# Substitutions in a minibinder against a Rummeliibacillus DUF1259 protein

The target was a DUF1259 domain-containing protein from Rummeliibacillus.

Target sequence: MSTCQKLADIIGGEVVQSNPCVVMRLRDIRATILGRRTLSPLALPFMLSFEKNGLNLGESVLLEREVNPMLDALRKRGLKVTAFHNHWLFEEPRLMYMHWENVGMDPFEFAKRSFEAAREAGLKFI

Starting minibinder: MKVTRVGDTVTVVVVMAIQLDKKTGKSSTYDYVLKIMKKLKKEYPDAKNFLYIIILVEPEELQ

Co-folded model of the target and the binder:
């Protein structure tokens, strides 16, 4: 089992790309964009990437009620949250995308902390 | 805060410190954003879309 597959297993997700390693799991959110139901990884991701140079990045779609608790949970675990935004012009419910970053943390620790933050914040996954 | 309108869309860029409740230490950051959203919907009642981009900085260290 590859290191990237082991990282995907930490979040119960799948490998999207092996080099650099990108892993993803879909959020369990019933959402529409432009009036259409979506299961797209462009709309509903919880996604982490890990690069050999030590750069670790995270991104997740959030419901409005999840923004504050996810911000708290990530920051308490030493992960720097840099931004959040909506993206689609006509979405229901409102979908906010949060971004966090780290340099130098062990990838397994970064994945573990990111997923634990999501669980603490109450994020539901498929 | 920078607000730009093009047609039916209002785009809002906010650079803000993370807001914390001093008693609990929990974030109140999105509560502040909700106040901005309410104010802008009143100011732009005919806009069809609002795009919010929130850029976060850590609170200043205070004694």
């Amino acid at each position: 089992m590859s290191t990237c597959q082991k990282l995907a297993d930490i979040i119960g997700g799948e490998v999207v790309q092996s080099n650099p390693c990108v892993v993803m799991r879909l959020r369990d959110i019933r959402a529409t964009i432009l009036g259409r139901r979506t299961l797209s990884p462009l709309a509903l991701p919880f996604m982490l990437s890990f690069e050999k140079n030590g750069l670790n990045l995270g991104e997740s779609v959030l419901l409005e009620r999840e923004v504050n608790p996810m911000l708290d949970a990530l920051r308490k675990r030493g992960l720097k949250v840099t931004a959040f935004h909506n993206h689609w012009l006509f979405e229901e419910p409102r979908l906010m995308y949060m971004h966090w970053e780290n340099v130098g943390m062990d990838p397994f620790e970064f994945a573990k902390r990111s997923f634990e933050a999501a669980r603490e914040a109450g994020l539901k996954f498929i | 805060m920078k607000v730009t309108r093009v047609g039916d869309t209002v785009t809002v860029v906010v650079v803000m410190a993370i807001q914390l409740d001093k008693k609990t230490g929990k974030s109140s950051t999105y509560d502040y954003v909700l106040k901005i959203m309410k104010k802008l919907k009143k100011e732009y009642p005919d806009a069809k879309n609002f795009l919010y981009i929130i850029i976060l900085v850590e609170p200043e260290e205070l004694q």

All structures and outcomes reported here were predicted by computation, and no affinity was measured.

## The binder's third strand

Following I53L in the binder's third strand, the target was predicted to be bound about as well as by the starting design. Leucine lay against target H85 as isoleucine had, and binder K48 gained contact with target F90. The two similarly sized side chains appeared interchangeable, and I53 was retained.

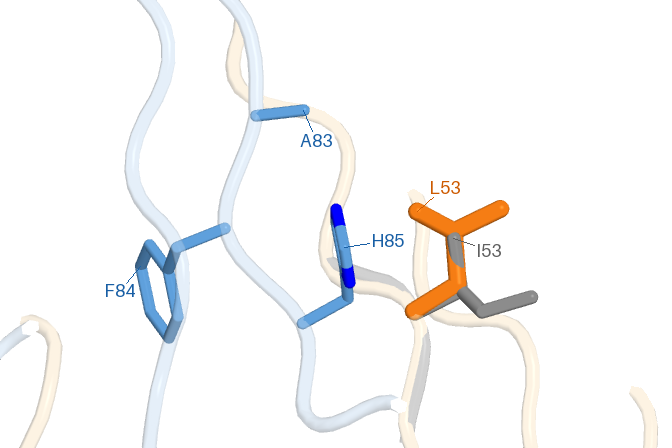
I53L beside target A83, F84 and H85, with the old side chain in gray, the new one in orange and target residues in blue. Throughout, dashed lines are the polar contacts of just the one model drawn; the discussion ignores those that don't recur across predictions.

With N49V, the modelled complex seemed far more loosely bound. Binder N49 had rested against L89 and F90 in a target loop. The mutant could not be placed reliably on the target, so its contacts offered no explanation, and N49 stayed.

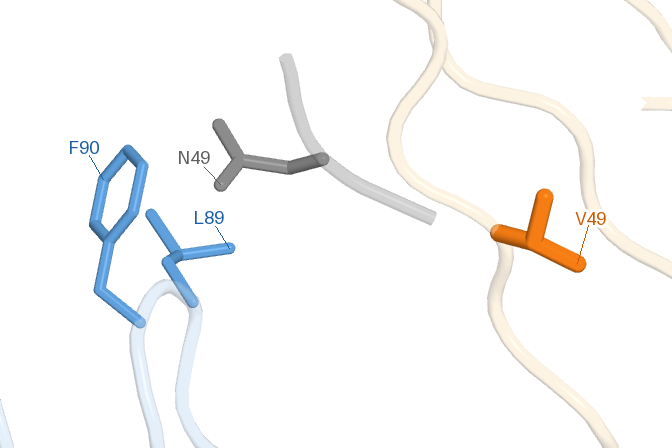
N49V, overlaid on the earlier design's pose, with target L89 and F90.

For the I53V mutant, binding was expected to stay roughly level with the starting design. The smaller valine still reached target H85, suggesting that this contact tolerated aliphatic side chains of differing size and branching. The substitution was not adopted.

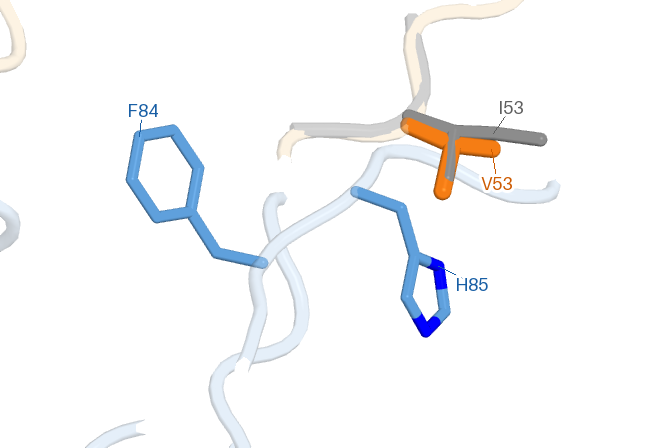
I53V beside target F84 and H85.

Following I54R, the target was predicted to be bound far worse than by the starting design. Binder I54 had both formed a backbone hydrogen bond with target F84 and packed against it. No dependable binding arrangement emerged for the mutant, which was dropped. A long, charged side chain probably suited this aromatic surface poorly.

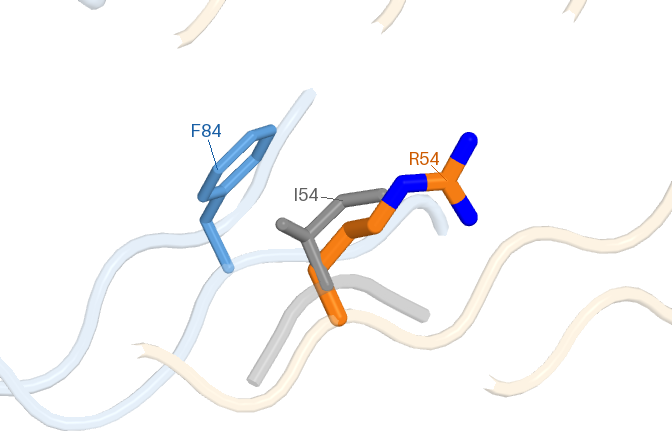
I54R with target F84.

With L56F, the modelled complex seemed more loosely bound. Binder L56 had contacted target L71 and F84 and paired with the backbone of T82. Phenylalanine preserved these interactions and spread over target V81, T82 and A83, but the salt bridge from binder E58 to target R75 disappeared. The bulkier ring may have disturbed its surroundings despite touching more of the target. Leucine was retained.

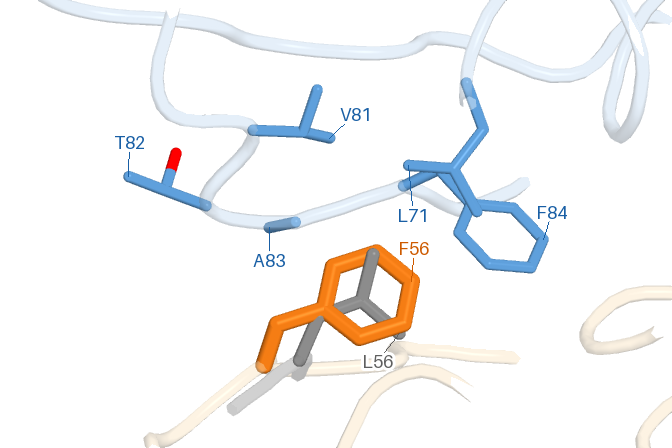
L56F among target L71, V81, T82, A83 and F84.

Once I54T was introduced, binding was expected to decrease relative to the starting design. Threonine maintained the backbone hydrogen bond and packing with target F84, and binder L56 gained contact with target V81. No lost contact explained the decline, although placing a hydroxyl against a nonpolar ring was a plausible cost. The mutant was set aside.

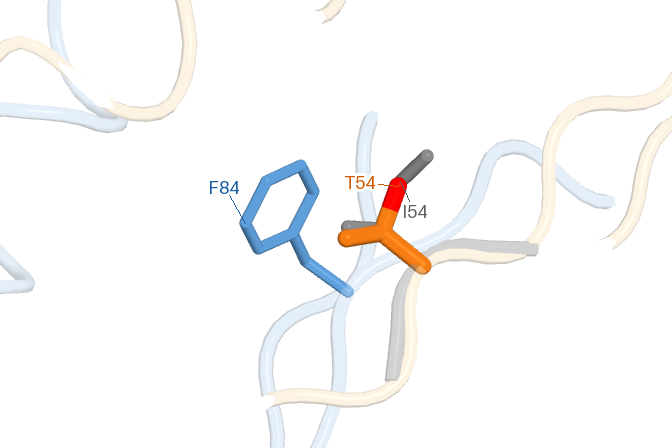
I54T with target F84.

## The binder's loops and first helix

Following K48M and E58D together, the target was predicted to be bound far worse than by the starting design. Methionine settled against target F90, which lysine had only grazed, and the shorter aspartate kept the salt bridge to target R75. Other binder contacts shifted: L20, D21 and T24 engaged target R75, while I18 left target L71 and R75, and S27 also left L71. This rearrangement may have been costly, but neither substitution could be blamed alone, and neither was kept.

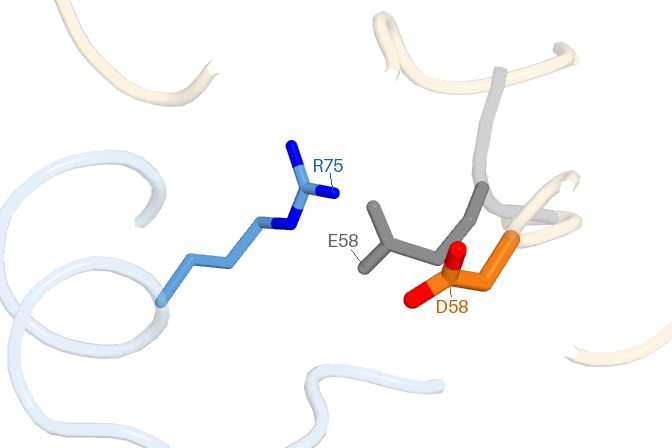
E58D, from the K48M and E58D mutant, with target R75.

With S27Y, the modelled complex seemed more loosely bound. The binder's loop serine had fitted against target N68 and L71 and made a backbone hydrogen bond to D72. Tyrosine contacted target L71, D72 and R75 and hydrogen-bonded to R75, but gave up the N68 packing and the D72 bond. A small residue apparently seated the loop better on this target helix, and S27 stayed.

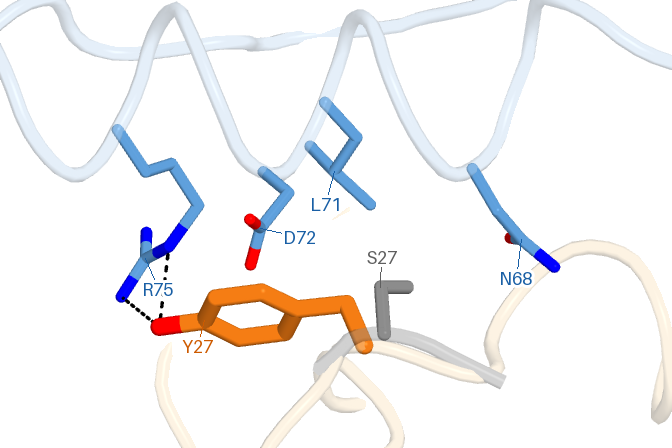
S27Y beside target N68, L71, D72 and R75.

For the mutant combining S28V and M37Q, binding was expected to increase relative to the starting design. Binder loop position 28 only brushed target N68, before and after. In the first helix, methionine had scarcely reached target E64 and R94, whereas glutamine hydrogen-bonded to R94. Binder S27 and D31 also gained hydrogen bonds to target N68, and binder K48 met target F90. An amide plausibly suited the charged neighbors of position 37, although the substitutions were not tested separately. Both were carried forward.

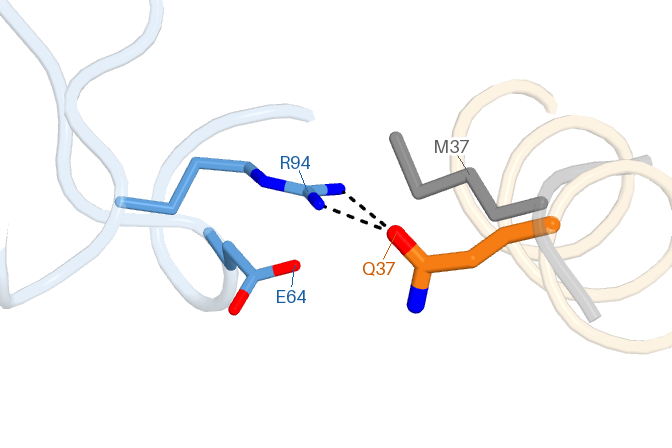
M37Q, from the S28V and M37Q mutant, with target E64 and R94.

## The surface around target F84 and R94, and its rim

Following V33L, the target was predicted to be bound about as well as by the best design so far. Valine in the binder's first helix had packed against target F84, while leucine, though larger, only skimmed F84 and M96. Binder L51 and L56 also lost packing with target H87 and T82, respectively, and binder S27 gained a backbone hydrogen bond to target N68. These changes had little apparent net effect, and V33 remained.

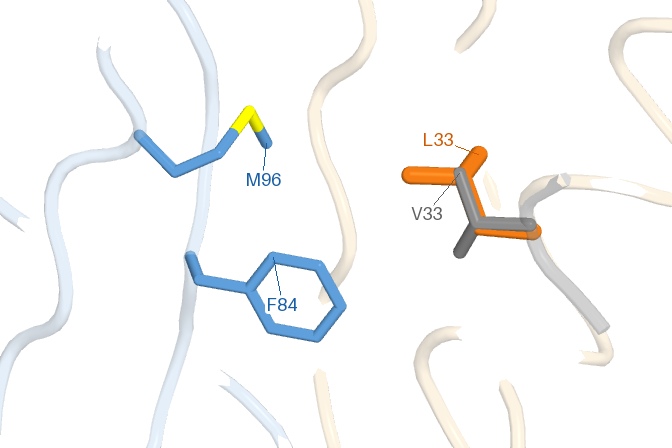
V33L near target F84 and M96.

With I54V, the modelled complex seemed more tightly bound, and the substitution was carried forward. Valine kept the backbone hydrogen bond and packing with target F84. Binder K41 no longer lay near the like-charged target R94, while binder N49 lost contact with target F90. Reduced repulsion may have helped. Because valine resembles threonine in shape but lacks its hydroxyl, the mutants at this position suggested a preference for a compact, nonpolar side chain.

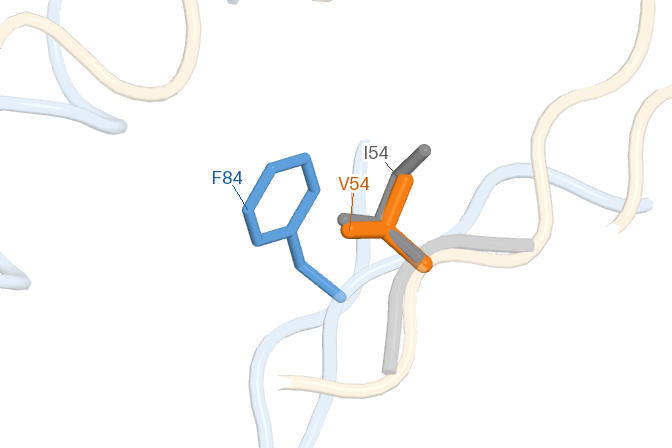
I54V with target F84.

Once Y30F was introduced, binding was expected to decrease sharply relative to the best design so far. Phenylalanine in the binder's helix preserved the packing against target E64, V67, F84 and M96 and the backbone hydrogen bond to N68. Without the hydroxyl, however, the hydrogen bonds to target E64 and R94 vanished, and binder Y52 lost its contact with R94. The hydroxyl thus appeared to anchor this polar cluster, and tyrosine was retained.

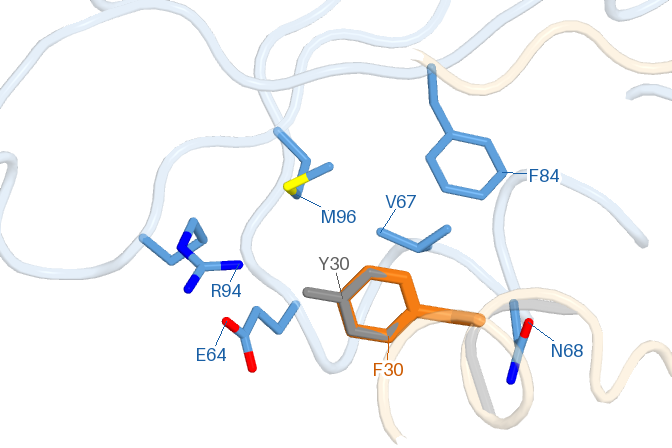
Y30F among target E64, V67, N68, F84, R94 and M96.

Following K26A, the target was predicted to be bound about as well as by the best design so far. Lysine and alanine both made only marginal contact with target D72, and binder S27 gained a backbone hydrogen bond to target N68. The charge at this loop position seemed to contribute little. The substitution was not adopted.

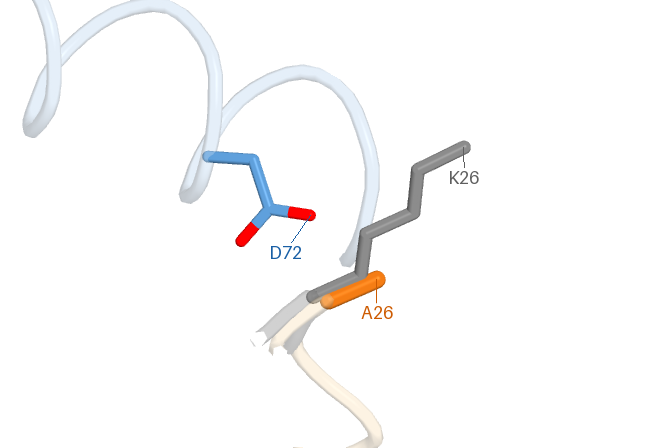
K26A near target D72.

With Y52R, the modelled complex seemed far more loosely bound. Arginine kept the binder strand's backbone hydrogen bonds to target N86 and, like tyrosine, lay against target R94, but this now brought positive charges together. Binder Y30 and Q37 both lost their hydrogen bonds to R94. Repulsion probably disrupted the network around that target arginine, and the mutant was discarded.

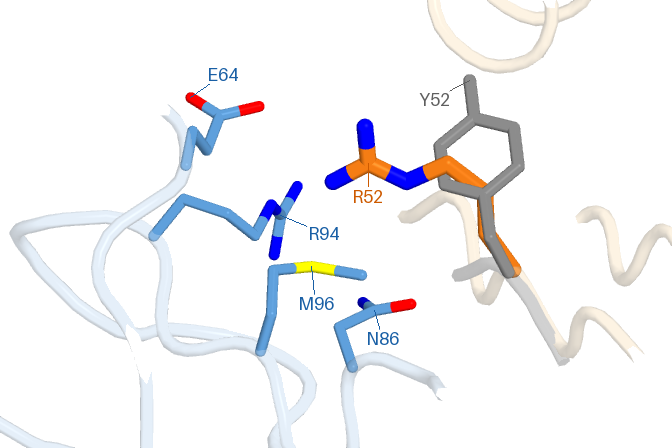
Y52R beside target E64, N86, R94 and M96.

For the Y30S mutant, binding was expected to fall far below that of the best design so far. Serine still touched target V67 and added a side-chain hydrogen bond to N68, but lost the bonds to E64 and R94 and the packing against E64, F84 and M96. Binder Y52, I53 and L56 also shed contacts. Together with Y30F, this suggested that the site needed a hydroxyl held at the reach of an aromatic ring. Y30 stayed.

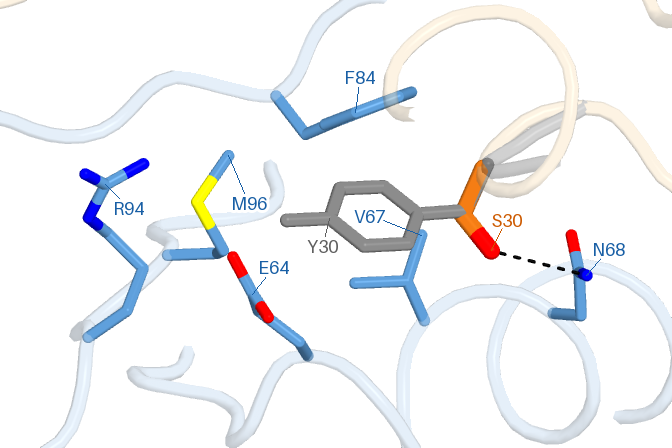
Y30S among target E64, V67, N68, F84, R94 and M96.

## The charged edge at target R75 and K80

Following E61K, the target was predicted to be bound about as well as by the best design so far. Glutamate near the binder's C terminus had formed a salt bridge with target K80, whereas lysine found no lasting partner. The bridge appeared dispensable, as ion pairs at flexible chain ends often are. E61 was left in place.

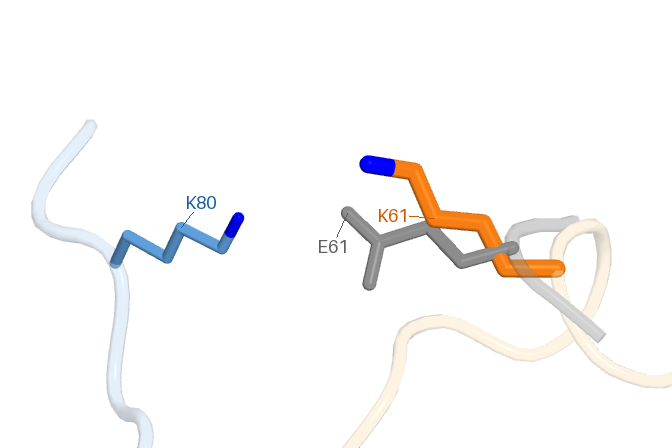
E61K with target K80.

With I18E, the modelled complex seemed more tightly bound, and the substitution was carried forward. The binder's loop isoleucine had lain against target L71 and R75. Glutamate gave up L71 but stayed alongside R75 and formed a salt bridge with it. That pairing presumably outweighed the nearby negative charge of target D72, the lost hydrogen bond from binder S27 to target N68, and the lost packing of binder L56 against target L71 and T82.

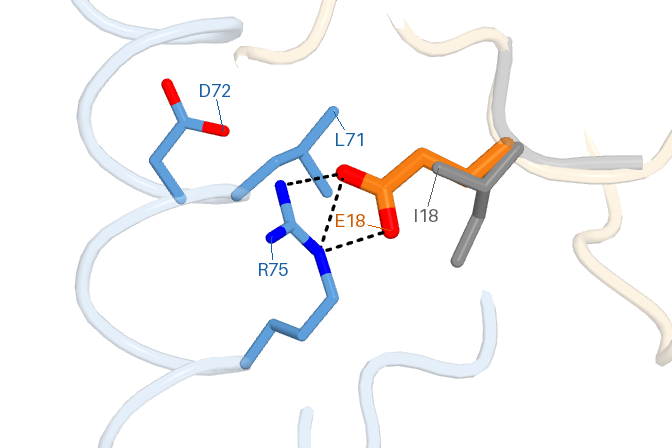
I18E beside target L71, D72 and R75.

Once L56A and E58D were introduced together, binding was expected to decrease relative to the best design so far. Alanine retained the backbone pairing with target T82 and contact with F84, but no longer reached V81. Binder E58 had by now formed its salt bridge with target K80, and aspartate made no stable contact. Shortening either side chain could have caused the decline, and neither substitution was kept.

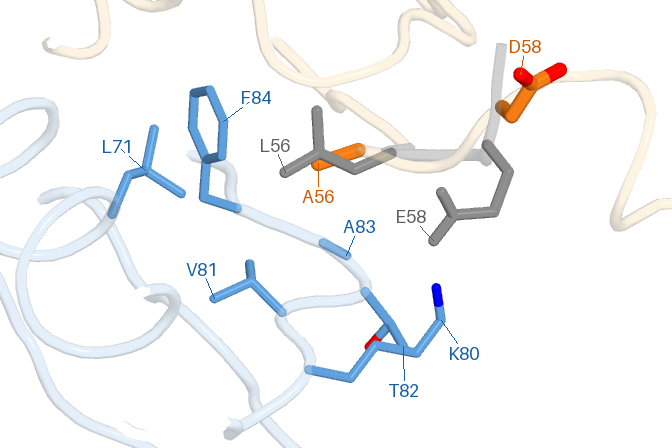
L56A and E58D with target L71, K80, V81, T82, A83 and F84.

## The interface as a whole

The best design overall carried I18E, S28V, M37Q and I54V. It was predicted to bind far better than the starting design, and its interface was modelled with confidence.

Final sequence: MKVTRVGDTVTVVVVMAEQLDKKTGKSVTYDYVLKIQKKLKKEYPDAKNFLYIVILVEPEELQ

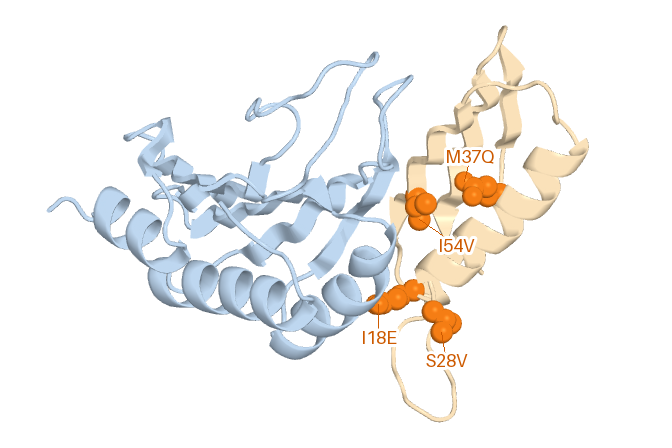
The whole final complex, with the target in pale blue, the binder in pale orange and side chains that differ from the start as orange spheres.

The predictions favored a binder that paired its third strand with the target's backbone, through binder positions 52, 54 and 56 opposite target N86, F84 and T82, while its first helix covered target V67, L71 and F84. Binder position 30 called for tyrosine, with its ring on the nonpolar surface and its hydroxyl bonded to target E64 and R94. Position 54 did best with compact, nonpolar valine, position 52 with tyrosine over arginine, and position 56 with leucine. Around this core, the predictions favored glutamate at binder position 18 facing target R75, a small residue at 27, and glutamine at 37 facing target R94, the last tested only alongside valine at 28.

The predictions argued against polar or charged side chains at binder position 54, positive charge near target R94, aromatic bulk at 27 or 56, valine at 49, and removal of either the ring or the hydroxyl of Y30. Both mutants containing E58D fared worse, though each carried another substitution. Binder positions 26, 33, 53 and 61 tolerated the replacements tried, with no clear predicted gain.